Q: The target is a bacterial DUF1902 domain-containing protein: MGKKAEIRLDILIKKEEDYFLAHCLQFDIVTTADTLEEVRKDIINLCRAHIEFSHEHDNLDYLFSPAPKEVWAEYLAMSKKEDCDVENTSFNDSPRMNPFTAQEVYCYA

The starting design is an antibody Fv: VH: QVQLVESGGGVVQPGRSLRLSCASSGFTFSLFGIHWVRQPPGKGLEWVAFILFSGRKKYYSDSVKGRFTISRDNSKNTVYLQMNSLRAEDTALYYCARALELSPRRLPTDYWGQGTLVTVSS VL: EIVLTQSPSSLSASVQDRVTITCRASQVINKQLAWFQQKPGKAPKLLIYAASNLQSGVPSRFRGSGSGTDFTLTISSLQPEDFATYYCQQGYSSRLTFGGGTKVDIK

Here is the predicted structure of the unmutated complex.
Amino acid sequence: MGKKAEIRLDILIKKEEDYFLAHCLQFDIVTTADTLEEVRKDIINLCRAHIEFSHEHDNLDYLFSPAPKEVWAEYLAMSKKEDCDVENTSFNDSPRMNPFTAQEVYCYA
Amino acid sequence: QVQLVESGGGVVQPGRSLRLSCASSGFTFSLFGIHWVRQPPGKGLEWVAFILFSGRKKYYSDSVKGRFTISRDNSKNTVYLQMNSLRAEDTALYYCARALELSPRRLPTDYWGQGTLVTVSS
Amino acid sequence: EIVLTQSPSSLSASVQDRVTITCRASQVINKQLAWFQQKPGKAPKLLIYAASNLQSGVPSRFRGSGSGTDFTLTISSLQPEDFATYYCQQGYSSRLTFGGGTKVDIK
Repeated sequence: MGKKAEIRLDILIKKEEDYFLAHCLQFDIVTTADTLEEVRKDIINLCRAHIEFSHEHDNLDYLFSPAPKEVWAEYLAMSKKEDCDVENTSFNDSPRMNPFTAQEVYCYA
Repeated sequence: QVQLVESGGGVVQPGRSLRLSCASSGFTFSLFGIHWVRQPPGKGLEWVAFILFSGRKKYYSDSVKGRFTISRDNSKNTVYLQMNSLRAEDTALYYCARALELSPRRLPTDYWGQGTLVTVSS
Repeated sequence: EIVLTQSPSSLSASVQDRVTITCRASQVINKQLAWFQQKPGKAPKLLIYAASNLQSGVPSRFRGSGSGTDFTLTISSLQPEDFATYYCQQGYSSRLTFGGGTKVDIK
């Protein structure tokens, strides 16, 4: 069995008025939740499911659909701020899927 | 092998209740949303309800809102559709179908069950 | 509500004919359109997702195209097993909608 390449994900997390928003930049996946813990869990699970779907359908060209340039610029700006958390996590769930790492950036408001 | 199996259909009188189940296997159930879609005999496909992978978001068609409730138990790999105040127009073959909900909502219902028949007649 | 207008509602064709089915959305849905095949007594089967991506195991004679509001399913050389009803589905909103279906009958 061939080894699948590792995927590197960048995730921007923001607090809105009444909810948290998480945006995966490589996949252009957005989700919201009531708490930071929920939105972090949800965005990772959605990214995992997206990778799984792409393998189940033998269409890895579908896998990447990057977020708009404006979101990338916001992410980079926030990742350099001193009062923002940057957290890195690795996932290797199954030989049927790519392992991936996620860098999450969240600035406490 | 991705599988979804519906159960709980039957013949009921108008105004009564019925609960459908969608049992799943062959995939990581807790990562996927589930839609219910129905097909009245001889007619096309009609979306009924959706539940997000986490269960935190639920959506209903206008024709069933207030009468049907979708829920899930991730420990049992099962989604439920509680159907109250059934009407003759609810008569249909009810399918469950798996979905990957992304924003923007990019992916369709890729795997479907074989359906369970609900007949509402007096 | 996003309405999908599918045409024709039915057609008759011979084996090896080229068949074209269209689906028009009431608003821009980018590429968030799928095509399904349904045979009598069976569940719908996904053929095409994201407008043009062929589902694994689907013959290459099926092709999807389009973006925005206008989408097409083409069967380049109709086979006996392709006589079925075809549906388009949009997943752009959280409320799925389906086209009215196109029945493809043997001539």

Where do they meet?

A: At a largely helical surface bordered by a strand. I mark heavy and light chain residues H: and L:, numbered sequentially along each chain, and leave target residues unprefixed. The site offers nonpolar and aromatic side chains, including L46, A49, F53 and Y62, alongside H57 and the acidic D42, E52 and E56. All structures and outcomes here come from computation, and none reflects a measurement.

Q: What does the substitution H:L31->Y do?

A: Predicted binding is weaker. The leucine, in CDR-H1, rests against N45, R48 and A49. A tyrosine ring may be too bulky for that stretch of helix, but the variant has no reliable modelled placement to confirm it.

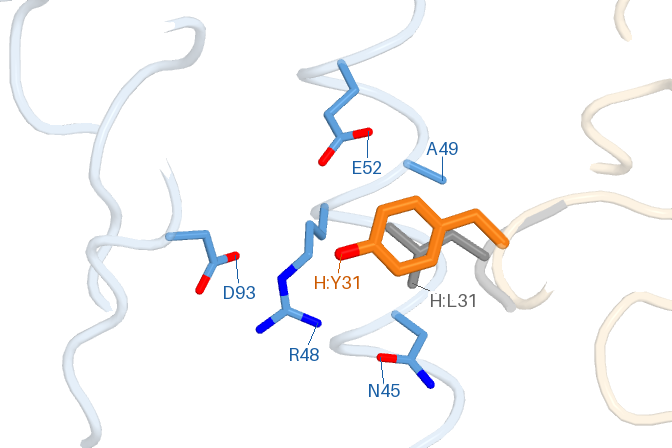
H:L31->Y near N45, R48, A49 and E52, with the old side chain gray, the new one orange and target residues blue. These views use one predicted model apiece and draw its polar contacts as dashes; the text follows the consensus of the predictions, so the two can differ.

Q: And H:S54->A, in CDR-H2?

A: It reduces predicted binding. The serine has no consistent contact with the target, and the alanine's position is uncertain, so the contacts leave this result unexplained.

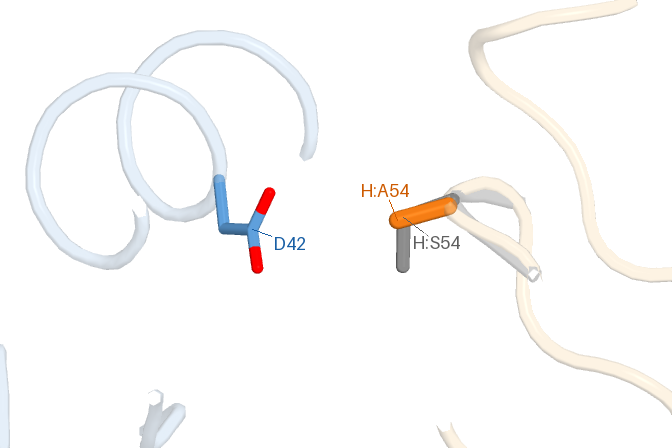
H:S54->A near D42, with the variant overlaid on the earlier design's pose.

Q: What about H:R56->Q in the same loop?

A: The variant has weaker predicted binding. The arginine forms a salt bridge with D42. Glutamine can hydrogen bond but is shorter and neutral, so losing the charge pair is a likely cause, though the new contacts are unknown.

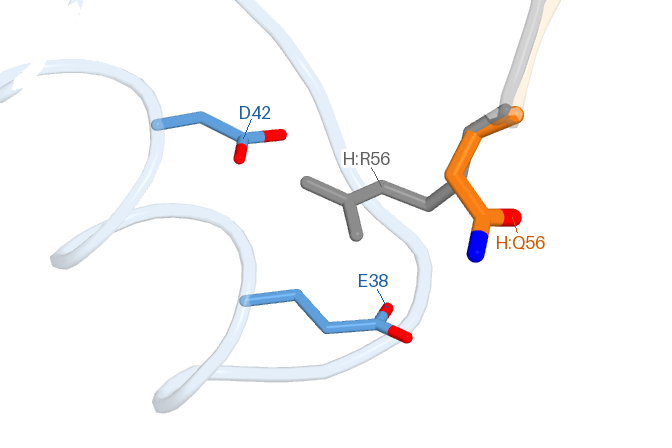
H:R56->Q beside E38 and D42, superimposed on the earlier pose.

Q: How does H:R56->F compare with the starting design?

A: Predicted binding is reduced here too. The ring cannot be placed with confidence, but it has no way to pair with a carboxylate. Together with the glutamine result, this suggests that the acidic patch prefers a positive partner.

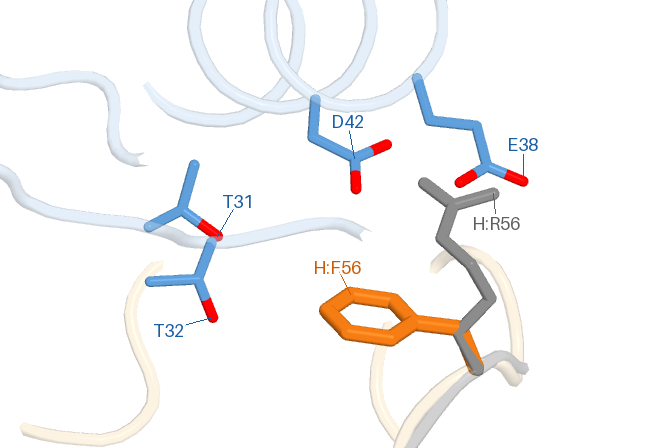
H:R56->F with T31, T32, E38 and D42, overlaid on the earlier pose.

Q: What happens with H:R56->K/L:Y49->S?

A: The pair weakens predicted binding. Lysine keeps the charge that arginine brings to D42, with different reach and geometry. Serine removes a framework ring that lies against F53, H57 and Y62 and hydrogen bonds to N59. Either change could be responsible, and there is no dependable structure of the variant.

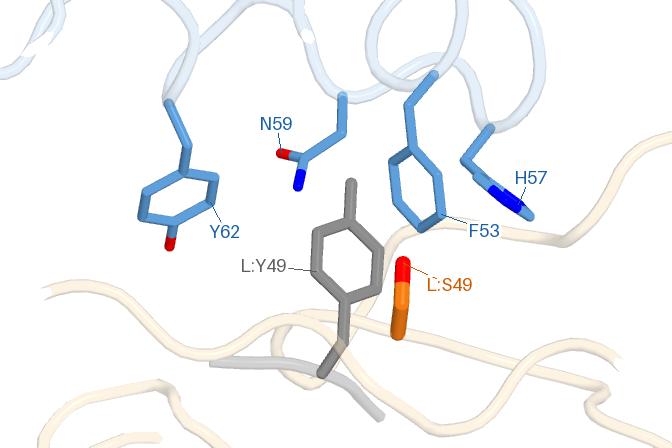
L:Y49->S among F53, H57, N59 and Y62.

Q: And H:K57->H/H:R98->Y?

A: Predicted binding is weaker, so the starting sequence remains the best design so far. H:K57 in CDR-H2 only grazes T32, whereas H:R98 in CDR-H3 makes a salt bridge with E56. Losing that bridge seems the likelier cause, but the substitutions come together and their new contacts are unclear.

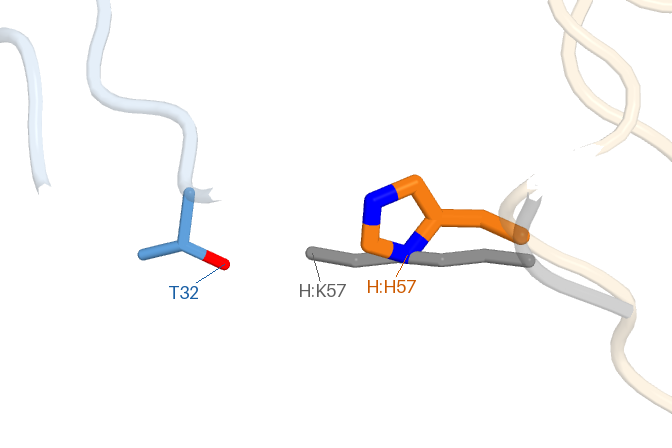
H:K57->H near T32, superimposed on the earlier pose.

Q: What does L:S94->Y do in CDR-L3?

A: It improves predicted binding and is carried forward. Neither serine nor tyrosine touches the target consistently, so direct contacts do not account for the gain.

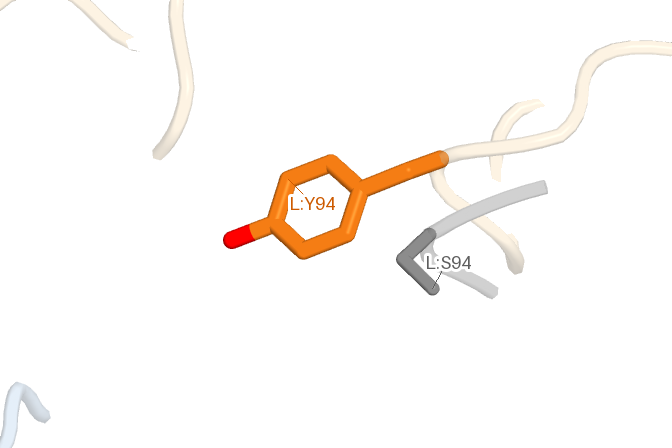
L:S94->Y, with no target residue near enough to be drawn.

Q: On that background, what about H:L31->N?

A: Predicted binding is much weaker. Asparagine is close to leucine in size but polar, and may supply less of the packing against N45, R48 and A49 that this design seems to rely on. That is an inference, as the variant's placement is unresolved.

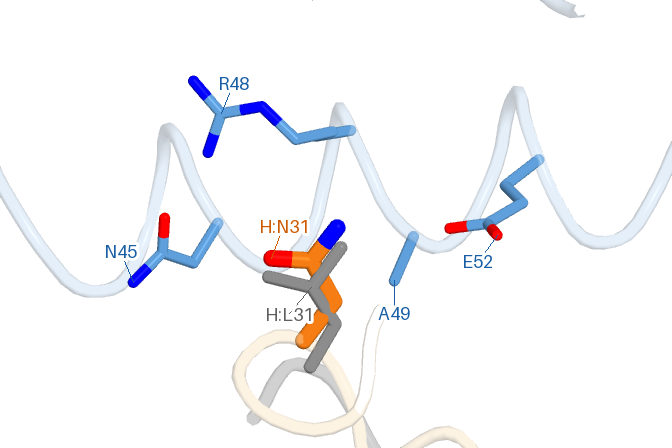
H:L31->N beside N45, R48, A49 and E52.

Q: And H:L100->M, in CDR-H3?

A: This sharply reduces predicted binding. The leucine nestles against A49, H50 and F53. Methionine is also hydrophobic, but unbranched and more flexible, so shape may matter here. The prediction is too uncertain to show how it sits.

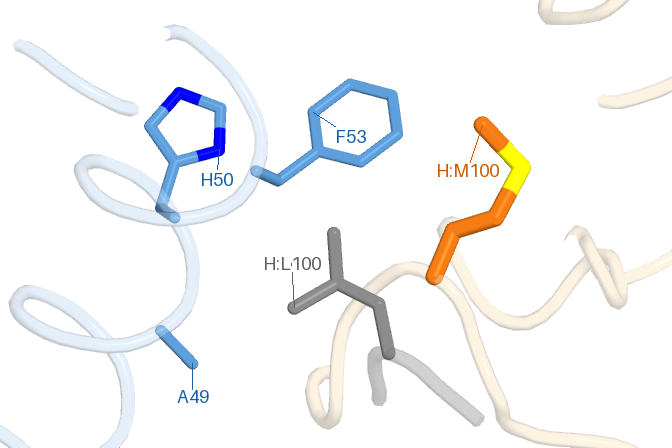
H:L100->M with A49, H50 and F53.

Q: What comes of H:L52->R/L:R95->P?

A: Predicted binding is much stronger, and both substitutions join the best design so far. H:L52 in CDR-H2 has no stable target contact, while the longer, polar arginine hydrogen bonds to T31 and the backbone of T32 on the strand. In CDR-L3, neither L:R95 nor the proline engages the target steadily.

CDR-H3 also changes its contacts. H:L102 takes over from H:S103 in backbone hydrogen bonding with V30, and H:R106 gains a salt bridge with D28 and a hydrogen bond to its backbone. Packing of H:L102 against I29 and H:P104 against D28 is lost. Better polar pairing along the strand plausibly explains the gain, but neither substitution can be credited alone.

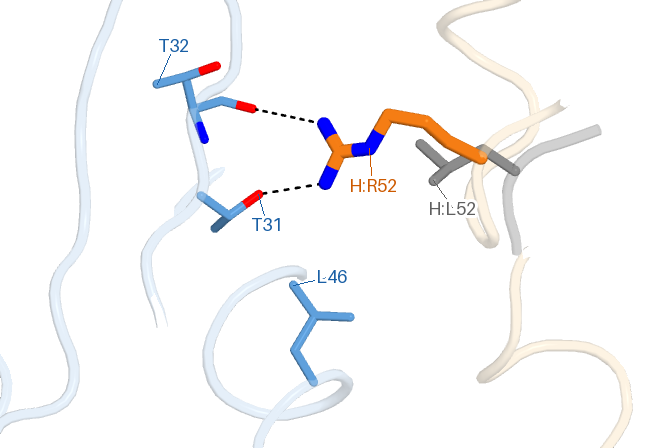
H:L52->R near T31, T32 and L46.

Q: How does H:P108->L fare?

A: Predicted binding is improved, and the leucine is kept. The proline, in CDR-H3, makes no lasting contact, whereas leucine reaches F53 and Y62. Covering those rings with a nonpolar side chain probably helps. Elsewhere, H:S103 now packs against V30 and L:Y49 against F53, while H:R52 loses its bond to the T32 backbone.

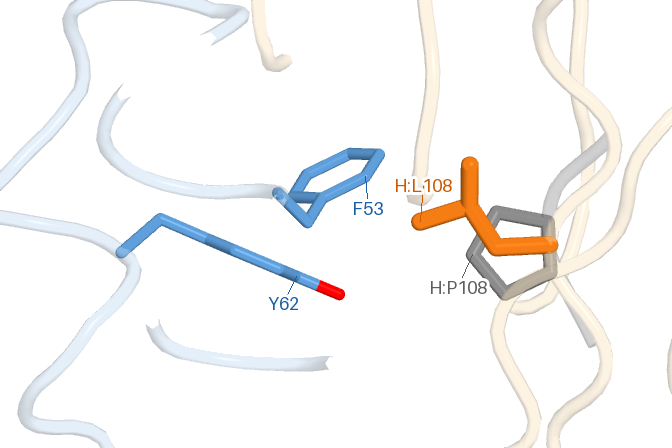
H:P108->L beside F53 and Y62.

Q: What about H:L31->N/L:Y94->A?

A: Against the best design so far, predicted binding is weaker. The asparagine touches N45, R48 and A49 just as leucine does, and neither L:Y94 nor the alanine has a steady partner. These contacts do not reveal which change is costly, or why.

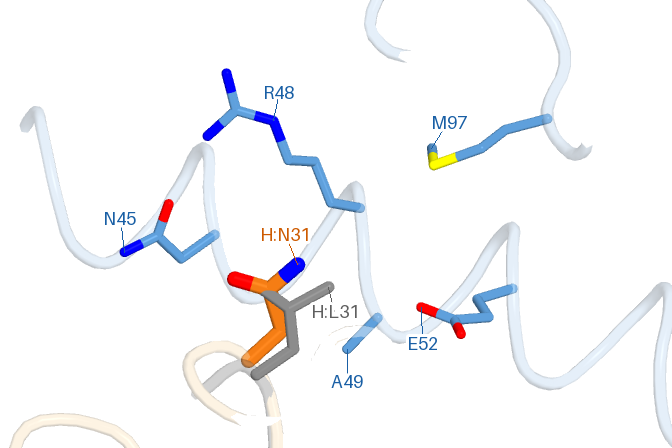
H:L31->N with N45, R48, A49, E52 and M97.

Q: And H:R98->Y by itself?

A: Predicted binding is greatly reduced. Tyrosine cannot replace the salt bridge to E56, and its ring may also fit poorly, although no trustworthy pose emerges. This time the loss can be assigned to this position alone.

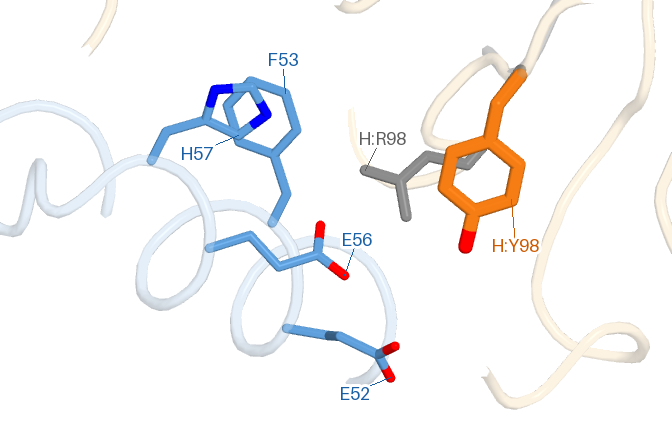
H:R98->Y near E52, F53, E56 and H57, overlaid on the earlier pose.

Q: What does H:L31->N/L:Q55->L give?

A: Predicted binding is essentially unchanged, and the pair is not adopted. Asparagine keeps contact with N45 and A49 but not R48. In CDR-L2, leucine still lies against H57 but lacks glutamine's hydrogen bond to it. New packing of H:V2 with E56 and L:S56 with D58 may offset the loss of H:L102 with H50, H:S103 with V30 and L:Y49 with Y62. The cost of replacing H:L31 thus appears to depend on the surrounding sequence.

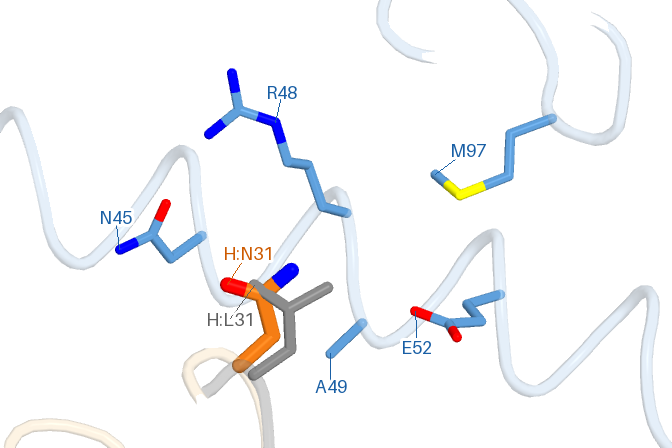
H:L31->N among N45, R48, A49, E52 and M97.

Q: And H:F27->Y/H:T28->E, in CDR-H1?

A: The result is far weaker predicted binding. H:T28 hydrogen bonds to E52 through both side chain and backbone, while glutamate merely brushes it and brings a like charge. H:F27 lightly touches E52, E56 and R96, and tyrosine does the same without R96. Lost hydrogen bonds and repulsion are plausible causes, though the tyrosine may contribute.

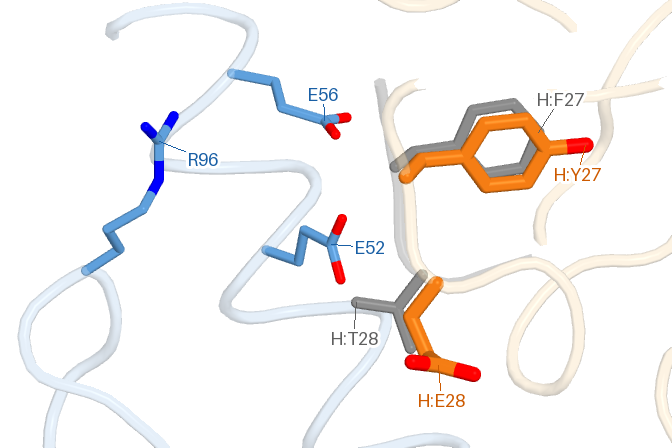
H:F27->Y/H:T28->E near E52, E56 and R96.

Q: Which design is best overall?

A: The one carrying H:L52->R/H:P108->L/L:S94->Y/L:R95->P. Its interface is confidently modelled, and predicted binding is much stronger than at the start. Its sequence is: VH: QVQLVESGGGVVQPGRSLRLSCASSGFTFSLFGIHWVRQPPGKGLEWVAFIRFSGRKKYYSDSVKGRFTISRDNSKNTVYLQMNSLRAEDTALYYCARALELSPRRLLTDYWGQGTLVTVSS VL: EIVLTQSPSSLSASVQDRVTITCRASQVINKQLAWFQQKPGKAPKLLIYAASNLQSGVPSRFRGSGSGTDFTLTISSLQPEDFATYYCQQGYSYPLTFGGGTKVDIK

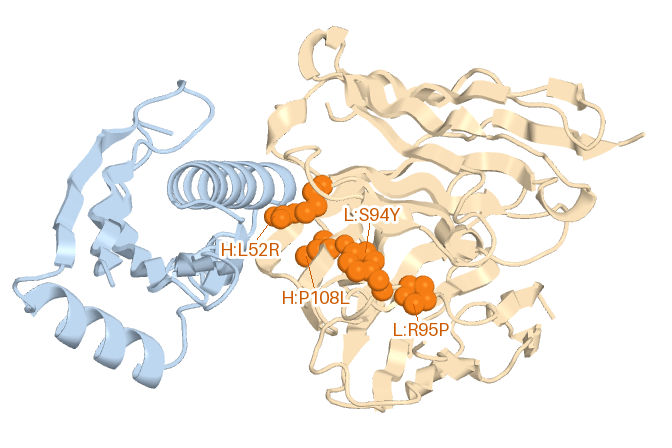
The whole final complex, with the target pale blue, the binder pale orange and side chains that differ from the start as orange spheres.

Q: So what does this target want from a binder?

A: The predictions favor a closely fitted hydrophobic center, with H:L100, H:L102, H:L108 and L:Y49 covering A49, H50, F53 and Y62. Along the helix, H:F53 lies against L46, and leucine is the safest choice at H:31.

Around that center, they favor arginines facing acidic residues: H:R56 with E38 and D42, H:R98 with E56, and H:R106 with D28. Hydrogen bonds complete the modelled interface, from H:T28 to E52, H:R52 to T31, the H:L102 backbone to V30, and H:D110 and L:Q55 to H57. L:Y94 and L:P95 belong to the favored design without a clear contact role.

The predictions argue against removing the charge of H:R56 or H:R98, and against assuming that any hydrophobic residue can stand in for H:L100. More tentatively, since the evidence comes from paired substitutions, they disfavor stripping the ring from L:Y49 or placing an acidic side chain beside E52.